Changing a nanobody at its interface with a MoaD/ThiS family protein

The starting design is a nanobody that lies across the strands of its target, a MoaD/ThiS family protein, making contact largely through CDR2 and the framework. Structures and binding outcomes alike are a model's in silico predictions, not measurements.

Target: MELMLRFFANFRETVGQKTIRREYADGSTVGDVLRDLSDEHPKMELFDDDGSLREYLTVMKEGRDITYIDGLETELTDGDRVSVFPPVAGGSRSSPHATHR

Starting nanobody: QLQLVESGGGLVQAGGSMRLSCAASGSIINSDMGWHRQAPGKQRELVAAIDSDDYVIDDSVKGRFTISRDNTKNTVYLQMNSLKVEDTAVYYCARLSSAGSDHDYWGQGTQVTVSS

Predicted starting complex, target first:
Amino acid sequence: MELMLRFFANFRETVGQKTIRREYADGSTVGDVLRDLSDEHPKMELFDDDGSLREYLTVMKEGRDITYIDGLETELTDGDRVSVFPPVAGGSRSSPHATHR
Amino acid sequence: QLQLVESGGGLVQAGGSMRLSCAASGSIINSDMGWHRQAPGKQRELVAAIDSDDYVIDDSVKGRFTISRDNTKNTVYLQMNSLKVEDTAVYYCARLSSAGSDHDYWGQGTQVTVSS
């Protein structure tokens, strides 16, 4: 299946492109995509040392935050867009999640 | 340090419209900007984001909300149409992450209350 990966702010700078089209096996998850990106671009710092997604990142499948689907286990289909947003700069005033993964 | 001030919130009837403004104290032309909201008892969530020539909008507000920017006024807008009670939240403007030396903060937020 073909996916469209979209990057914002400093992630766009780190990846070097705003948009990447990439092939994945059918049944691949958001987690599979993000792990590949993390391996290719360690400076994105997508995961904590325990393998969980770093706090305050926003990742969307199409226009829906994956936290409202299945998180990293969210399944992808052909033509899906995955958008990756870094944390808000200076956003340490409050925690956006009650649960830390 | 860049400051962001939200305005335009208030009380509105369901089905109504409202436009939020986010005035920045400096240039935002090279910045990706976002509108976030936090409903009572919920986490702050991204509603819409905009870069220089494209945008993302959350599916729950797609077709109802529109994000835009005016770089000459250093202002970002959120046009909210067909408002629902579930859109009730504090709406925050933000600059999406830049290199780590920046001390940008969220704005103070503007309350939007949608009554049935």

Numbering is sequential along each chain, and residues are the binder's unless assigned to the target. L46, A49 and V56 cover a hydrophobic patch formed by target F8, M60 and F85. Nearby, D32, D51, D53 and D54 form salt bridges with a basic cluster, target R6, R12 and K18.

1. What does L96F/S98G do in CDR3? L96 only grazes target A9, F85, P87 and V88, and S98 brushes target A89. Predicted affinity rises, and this mutant becomes the parent, the design on which further changes are made. F96 packs against target F85 and P86, while G98 lies near target N10. The larger ring plausibly fills space that leucine leaves open, though either change could contribute.

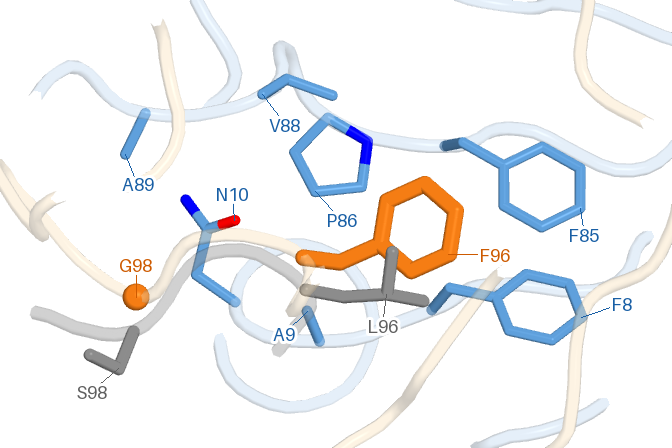
L96F/S98G near target N10, F85, P86 and A89, with old side chains gray, new ones orange and target residues blue. Here and below, any dashes link polar atoms that lie close in one sampled model; the discussion ignores those that don't recur across predictions.

2. How does G100T/S101M/Y105E fare? Of these CDR3 residues, only Y105 reaches the target, lightly, at its A89 and G91. Predicted affinity is about level, so the parent stays. T100 and M101 find no lasting partner and E105 remains peripheral, which probably explains the tolerance.

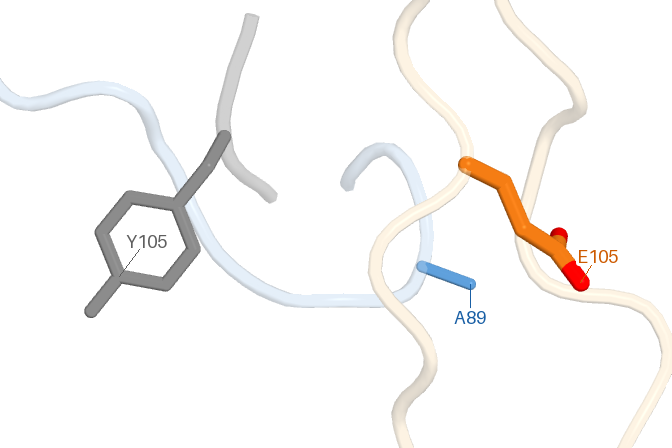
Y105E near target A89, with the old binder overlaid on the new pose.

3. What happens with D51W/G98A? D51 in CDR2 forms a salt bridge with target K18, and G98 skims target N10. The mutant underperforms in silico and is dropped. W51 packs against target F8 and K18, while A98 touches as little as glycine did. The added packing apparently does not repay the lost charge pair.

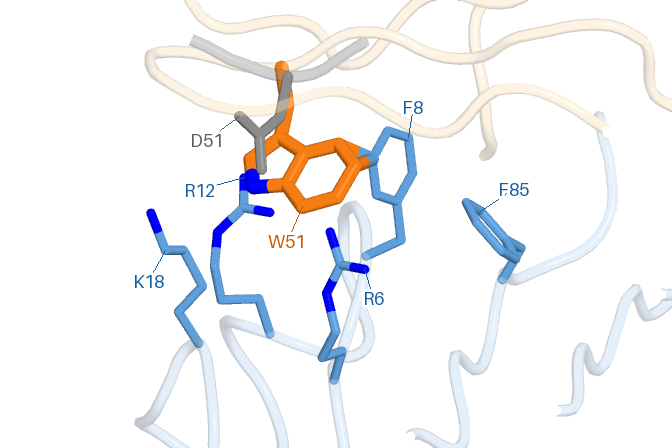
D51W among target R6, F8, R12, K18 and F85.

4. What about D51L/Y105E? Again D51 starts paired with target K18, while Y105 grazes target A89 and G91. Predicted affinity falls. L51 rests on target F8 without the salt bridge. Since Y105E was tolerated in mutant 2, and two hydrophobic replacements for D51 now accompany a decline, the negative charge probably matters.

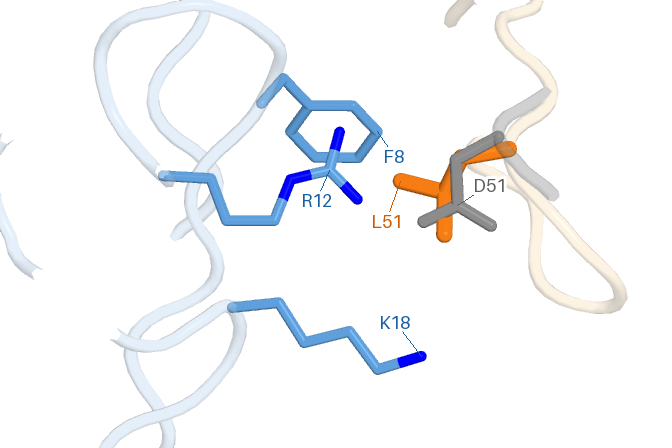
D51L beside target F8, R12 and K18.

5. Where does Y55T/S97P lead? Y55 in CDR2 brushes target R6, and S97 in CDR3 sits loosely by target A9, N10, P86 and P87. Predicted affinity increases, giving a new parent. P97 packs against both target prolines and hydrogen bonds through its backbone to target N10. T55 remains marginal, but neighboring D54 gains a salt bridge to target K18. Proline may steady CDR3, or the benefit may arise in CDR2.

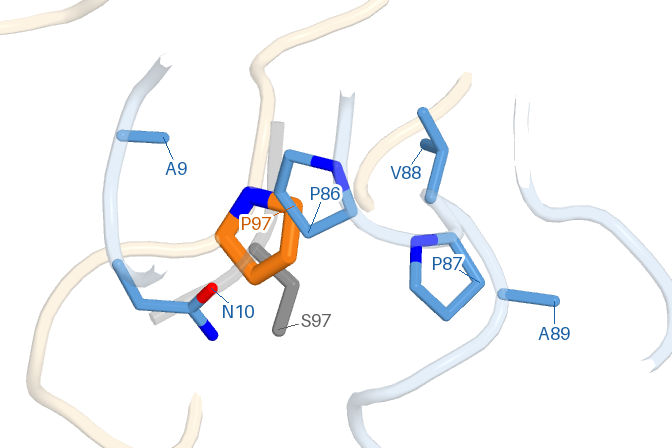
S97P near target A9, N10, P86 and P87.

6. What comes of P97S/G98S/H103Y in CDR3? P97 engages target N10, P86 and P87, G98 skims target N10 and E13, and H103 has no stable contact. Predicted affinity is essentially unchanged, and the parent is kept. S97 hydrogen bonds to the backbone of target N10 and P87, while the other two add nothing new. Those bonds may compensate for proline's packing.

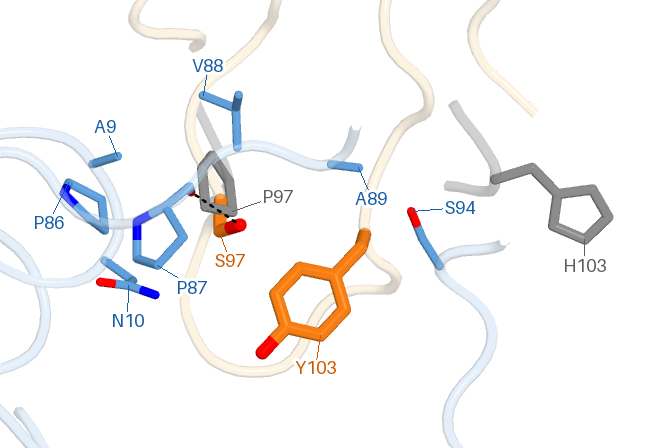
P97S and H103Y with target N10, P86, P87 and V88.

7. How does D54G/P97S compare? D54 in CDR2 pairs with target K18, and P97 lies against target P86 and P87. Predicted affinity decreases. The pose shifts, G54 hardly reaches target K18, and S97 bonds to target P87 but not N10. Serine was tolerated in mutant 6, so losing the aspartate is the likelier cause.

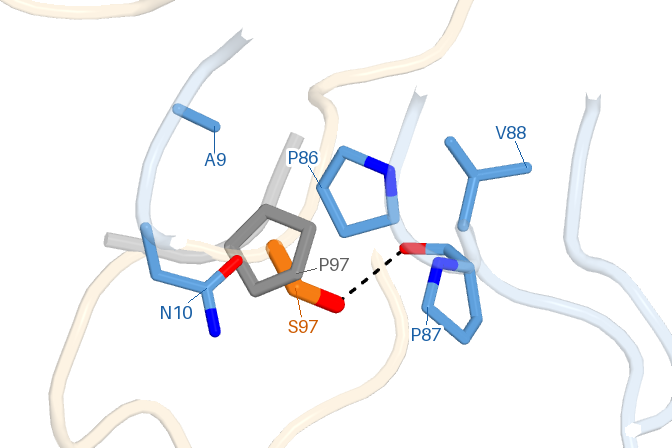
P97S beside target N10, P86 and P87.

8. What is the effect of D58W/Y105V? D58 in CDR2 lightly touches target M60, G63, R64 and D65, while Y105 has no steady partner in this parent. Predicted affinity falls sharply. W58 packs against target M60 and Y68, V56 loses its contact with that methionine, and V105 stays unengaged. The bulky ring may disturb existing packing, or the acid may be missed near target R64.

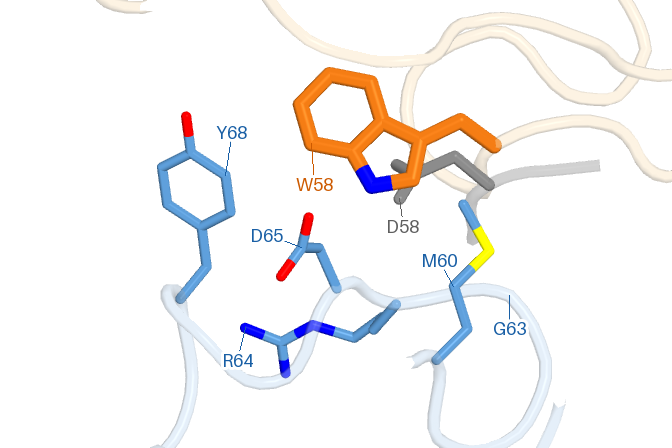
D58W among target M60, G63, R64, D65 and Y68.

9. What does A49V/F96V/Y105H bring? A49 in CDR2 rests on target F85, F96 covers target F85, P86 and V88, and Y105 is unengaged. The mutant underperforms by a wide margin in silico. V49 adds contact with target F8, but V96 packs only against target A9 and P86. Losing the aromatic pairing with target F85 could be costly, as could crowding at position 49.

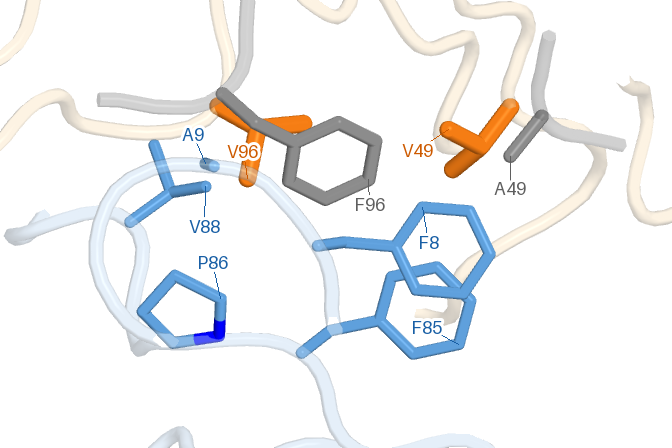
A49V and F96V around target F8, A9, F85, P86 and V88.

10. And A49V/F96V alone? Both original residues press against target F85. Predicted affinity again decreases steeply, so the loss does not require Y105H. The valines make the same contacts as in mutant 9. The fit around target F85 seems sensitive to side-chain shape, though the two changes remain unseparated.

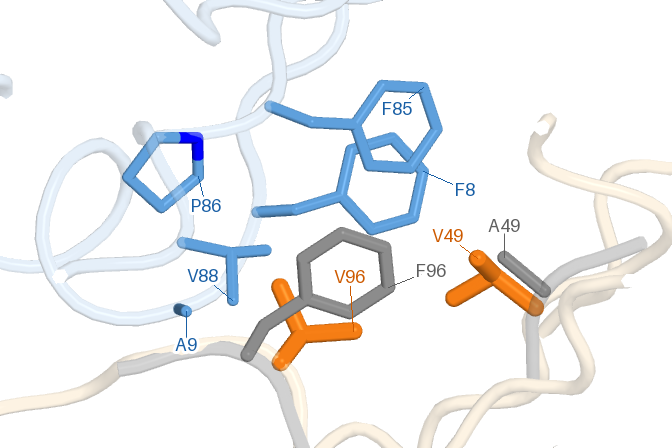
A49V/F96V with target F8, A9, F85, P86 and V88.

11. How does V56L/I57Y/H103L perform? In CDR2, V56 covers target F8, M60 and F85 and I57 grazes target G63, while H103 lacks a lasting contact. The mutant outperforms the parent in silico and replaces it. L56 keeps the same partners, Y57 brushes target M60 and G63, and L103 just reaches target A89. Leucine may fill the hydrophobic patch more snugly, but such similar contacts leave the cause open.

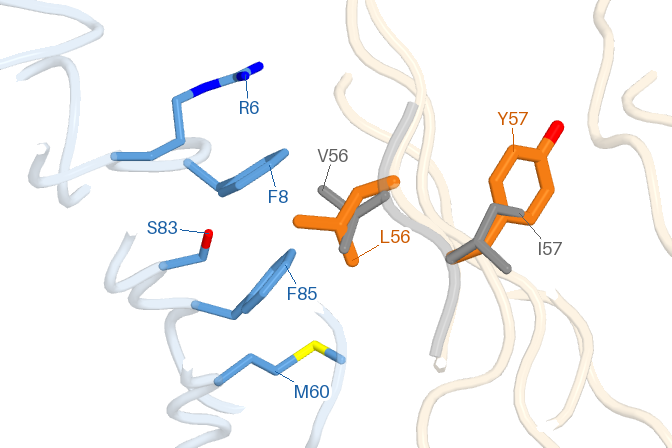
V56L and I57Y by target F8, M60 and F85.

12. What follows from L103Y/D104Y in CDR3? Both residues skim target A89, and D104 also target G90. Predicted affinity falls. Y103 finds no stable partner, while Y104 packs along target P86, P87 and V88 and hydrogen bonds to the backbone there. However, the pose shifts and F96 loses target P86 and V88, suggesting that the new ring competes for an occupied surface.

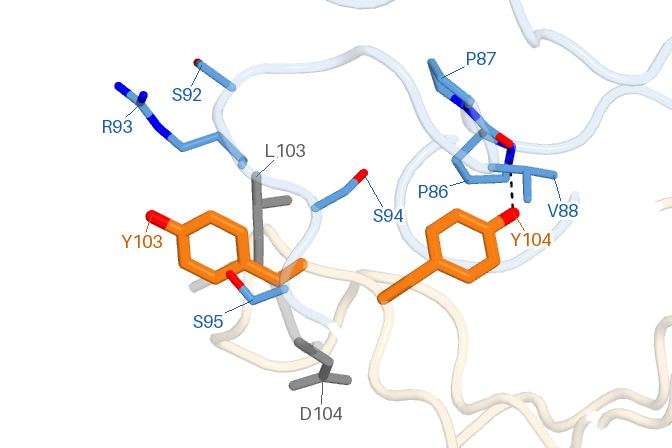
L103Y/D104Y near target P86, P87, V88 and S92.

13. What does A99N/Y105H do? In this parent's CDR3, the A99 backbone hydrogen bonds to target E13, and Y105 leans on target S92. The mutant underperforms in silico. N99 touches target E13 without that bond, and H105 merely grazes target V88. Either lost interaction could account for the decline.

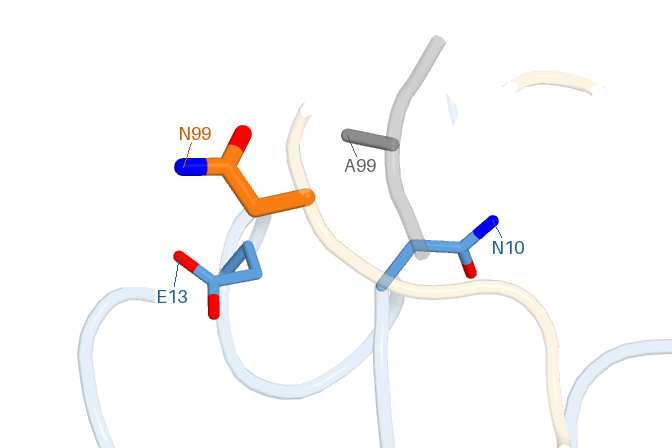
A99N beside target N10 and E13.

14. How does D54I/D104L turn out? D54 packs against target K18 and forms a salt bridge with it, while D104 brushes target A89 and G90. Predicted affinity decreases greatly. L104 gains packing on target V88, but I54 scarcely reaches target R6 and K18. Together with mutant 7, this points to a need for negative charge at position 54.

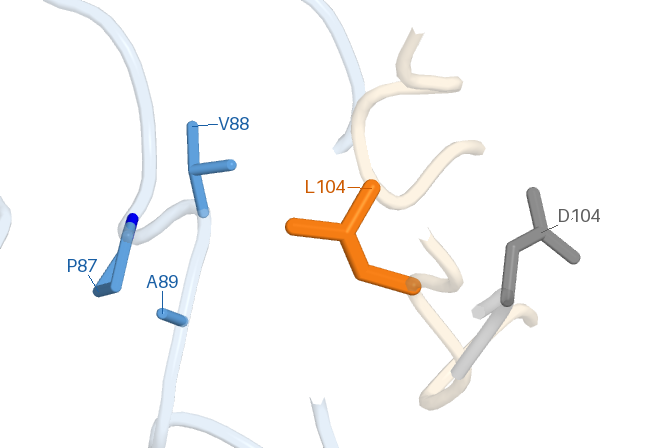
D104L near target P87, V88 and A89.

15. What happens with D32M/L56F/G98Q? D32 in CDR1 touches target F8, hydrogen bonds to target A9 and pairs with target R12. L56 covers the hydrophobic patch, and G98 skims target N10 and E13. Predicted affinity falls steeply. In a shifted pose, M32 lies on target F8 and F85, F56 loses steady contact, and Q98 stays marginal. Lost polar bonds and an oversized ring are both plausible causes.

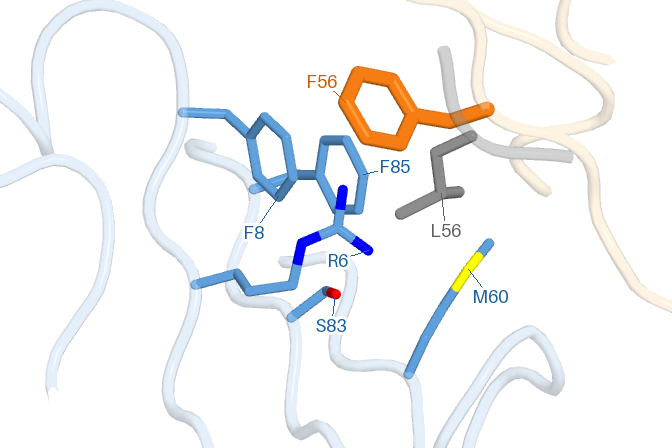
L56F with target F8, M60 and F85.

16. What results from D53Q/A94L? D53 in CDR2 now only grazes target K18, and A94 in CDR3 rests on target V88. Predicted affinity decreases. Both new residues keep those contacts, but elsewhere E45 loses its hydrogen bond to target Y68, and D51 trades target R6 for R12. The local contacts do not explain the result.

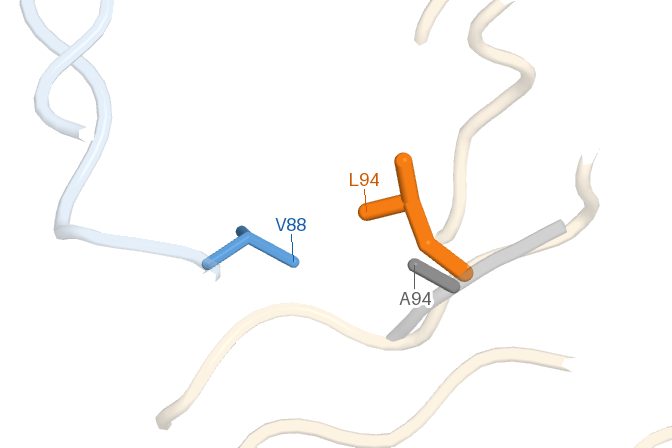
A94L against target V88.

The best design is mutant 11, which carries Y55T/V56L/I57Y/L96F/S97P/S98G/H103L and far outperforms the starting nanobody in silico.

Final nanobody: QLQLVESGGGLVQAGGSMRLSCAASGSIINSDMGWHRQAPGKQRELVAAIDSDDTLYDDSVKGRFTISRDNTKNTVYLQMNSLKVEDTAVYYCARFPGAGSDLDYWGQGTQVTVSS

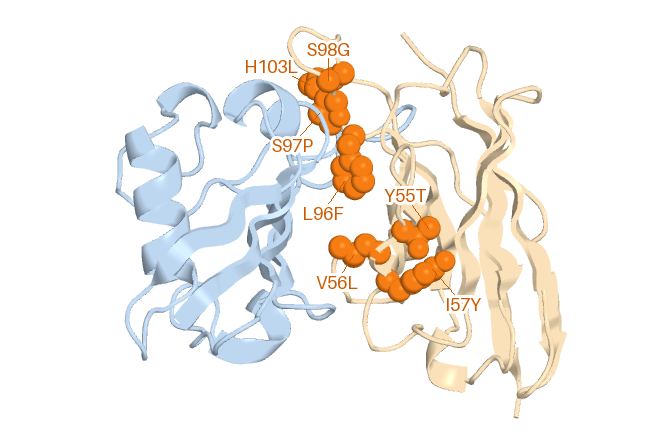
The final complex, with the target pale blue, the binder pale orange and side chains that differ from the start as orange spheres.

For this target, the predictions favor a closely fitted hydrophobic center: L46, a small A49 and an aliphatic L56 over target F8, M60 and F85, with aromatic F96 spanning target F85, P86 and V88. Beside it, they favor acids at positions 32, 51 and 54, facing target R6, R12 and K18.

Position 97 appears to accept proline or serine, with backbone bonding to target N10. The framework adds contacts that no mutant tests directly: E45 with target Y68, D59 with target G63, and W106 along the loop around target V88. Positions 100 and 101 look permissive.

The predictions disfavor trading the three acids for uncharged residues, putting valine at both 49 and 96, and adding large rings at 56, 58 or 104, although each comes from mutants with several changes. Extra packing seems to offer little when it displaces contacts that already fit.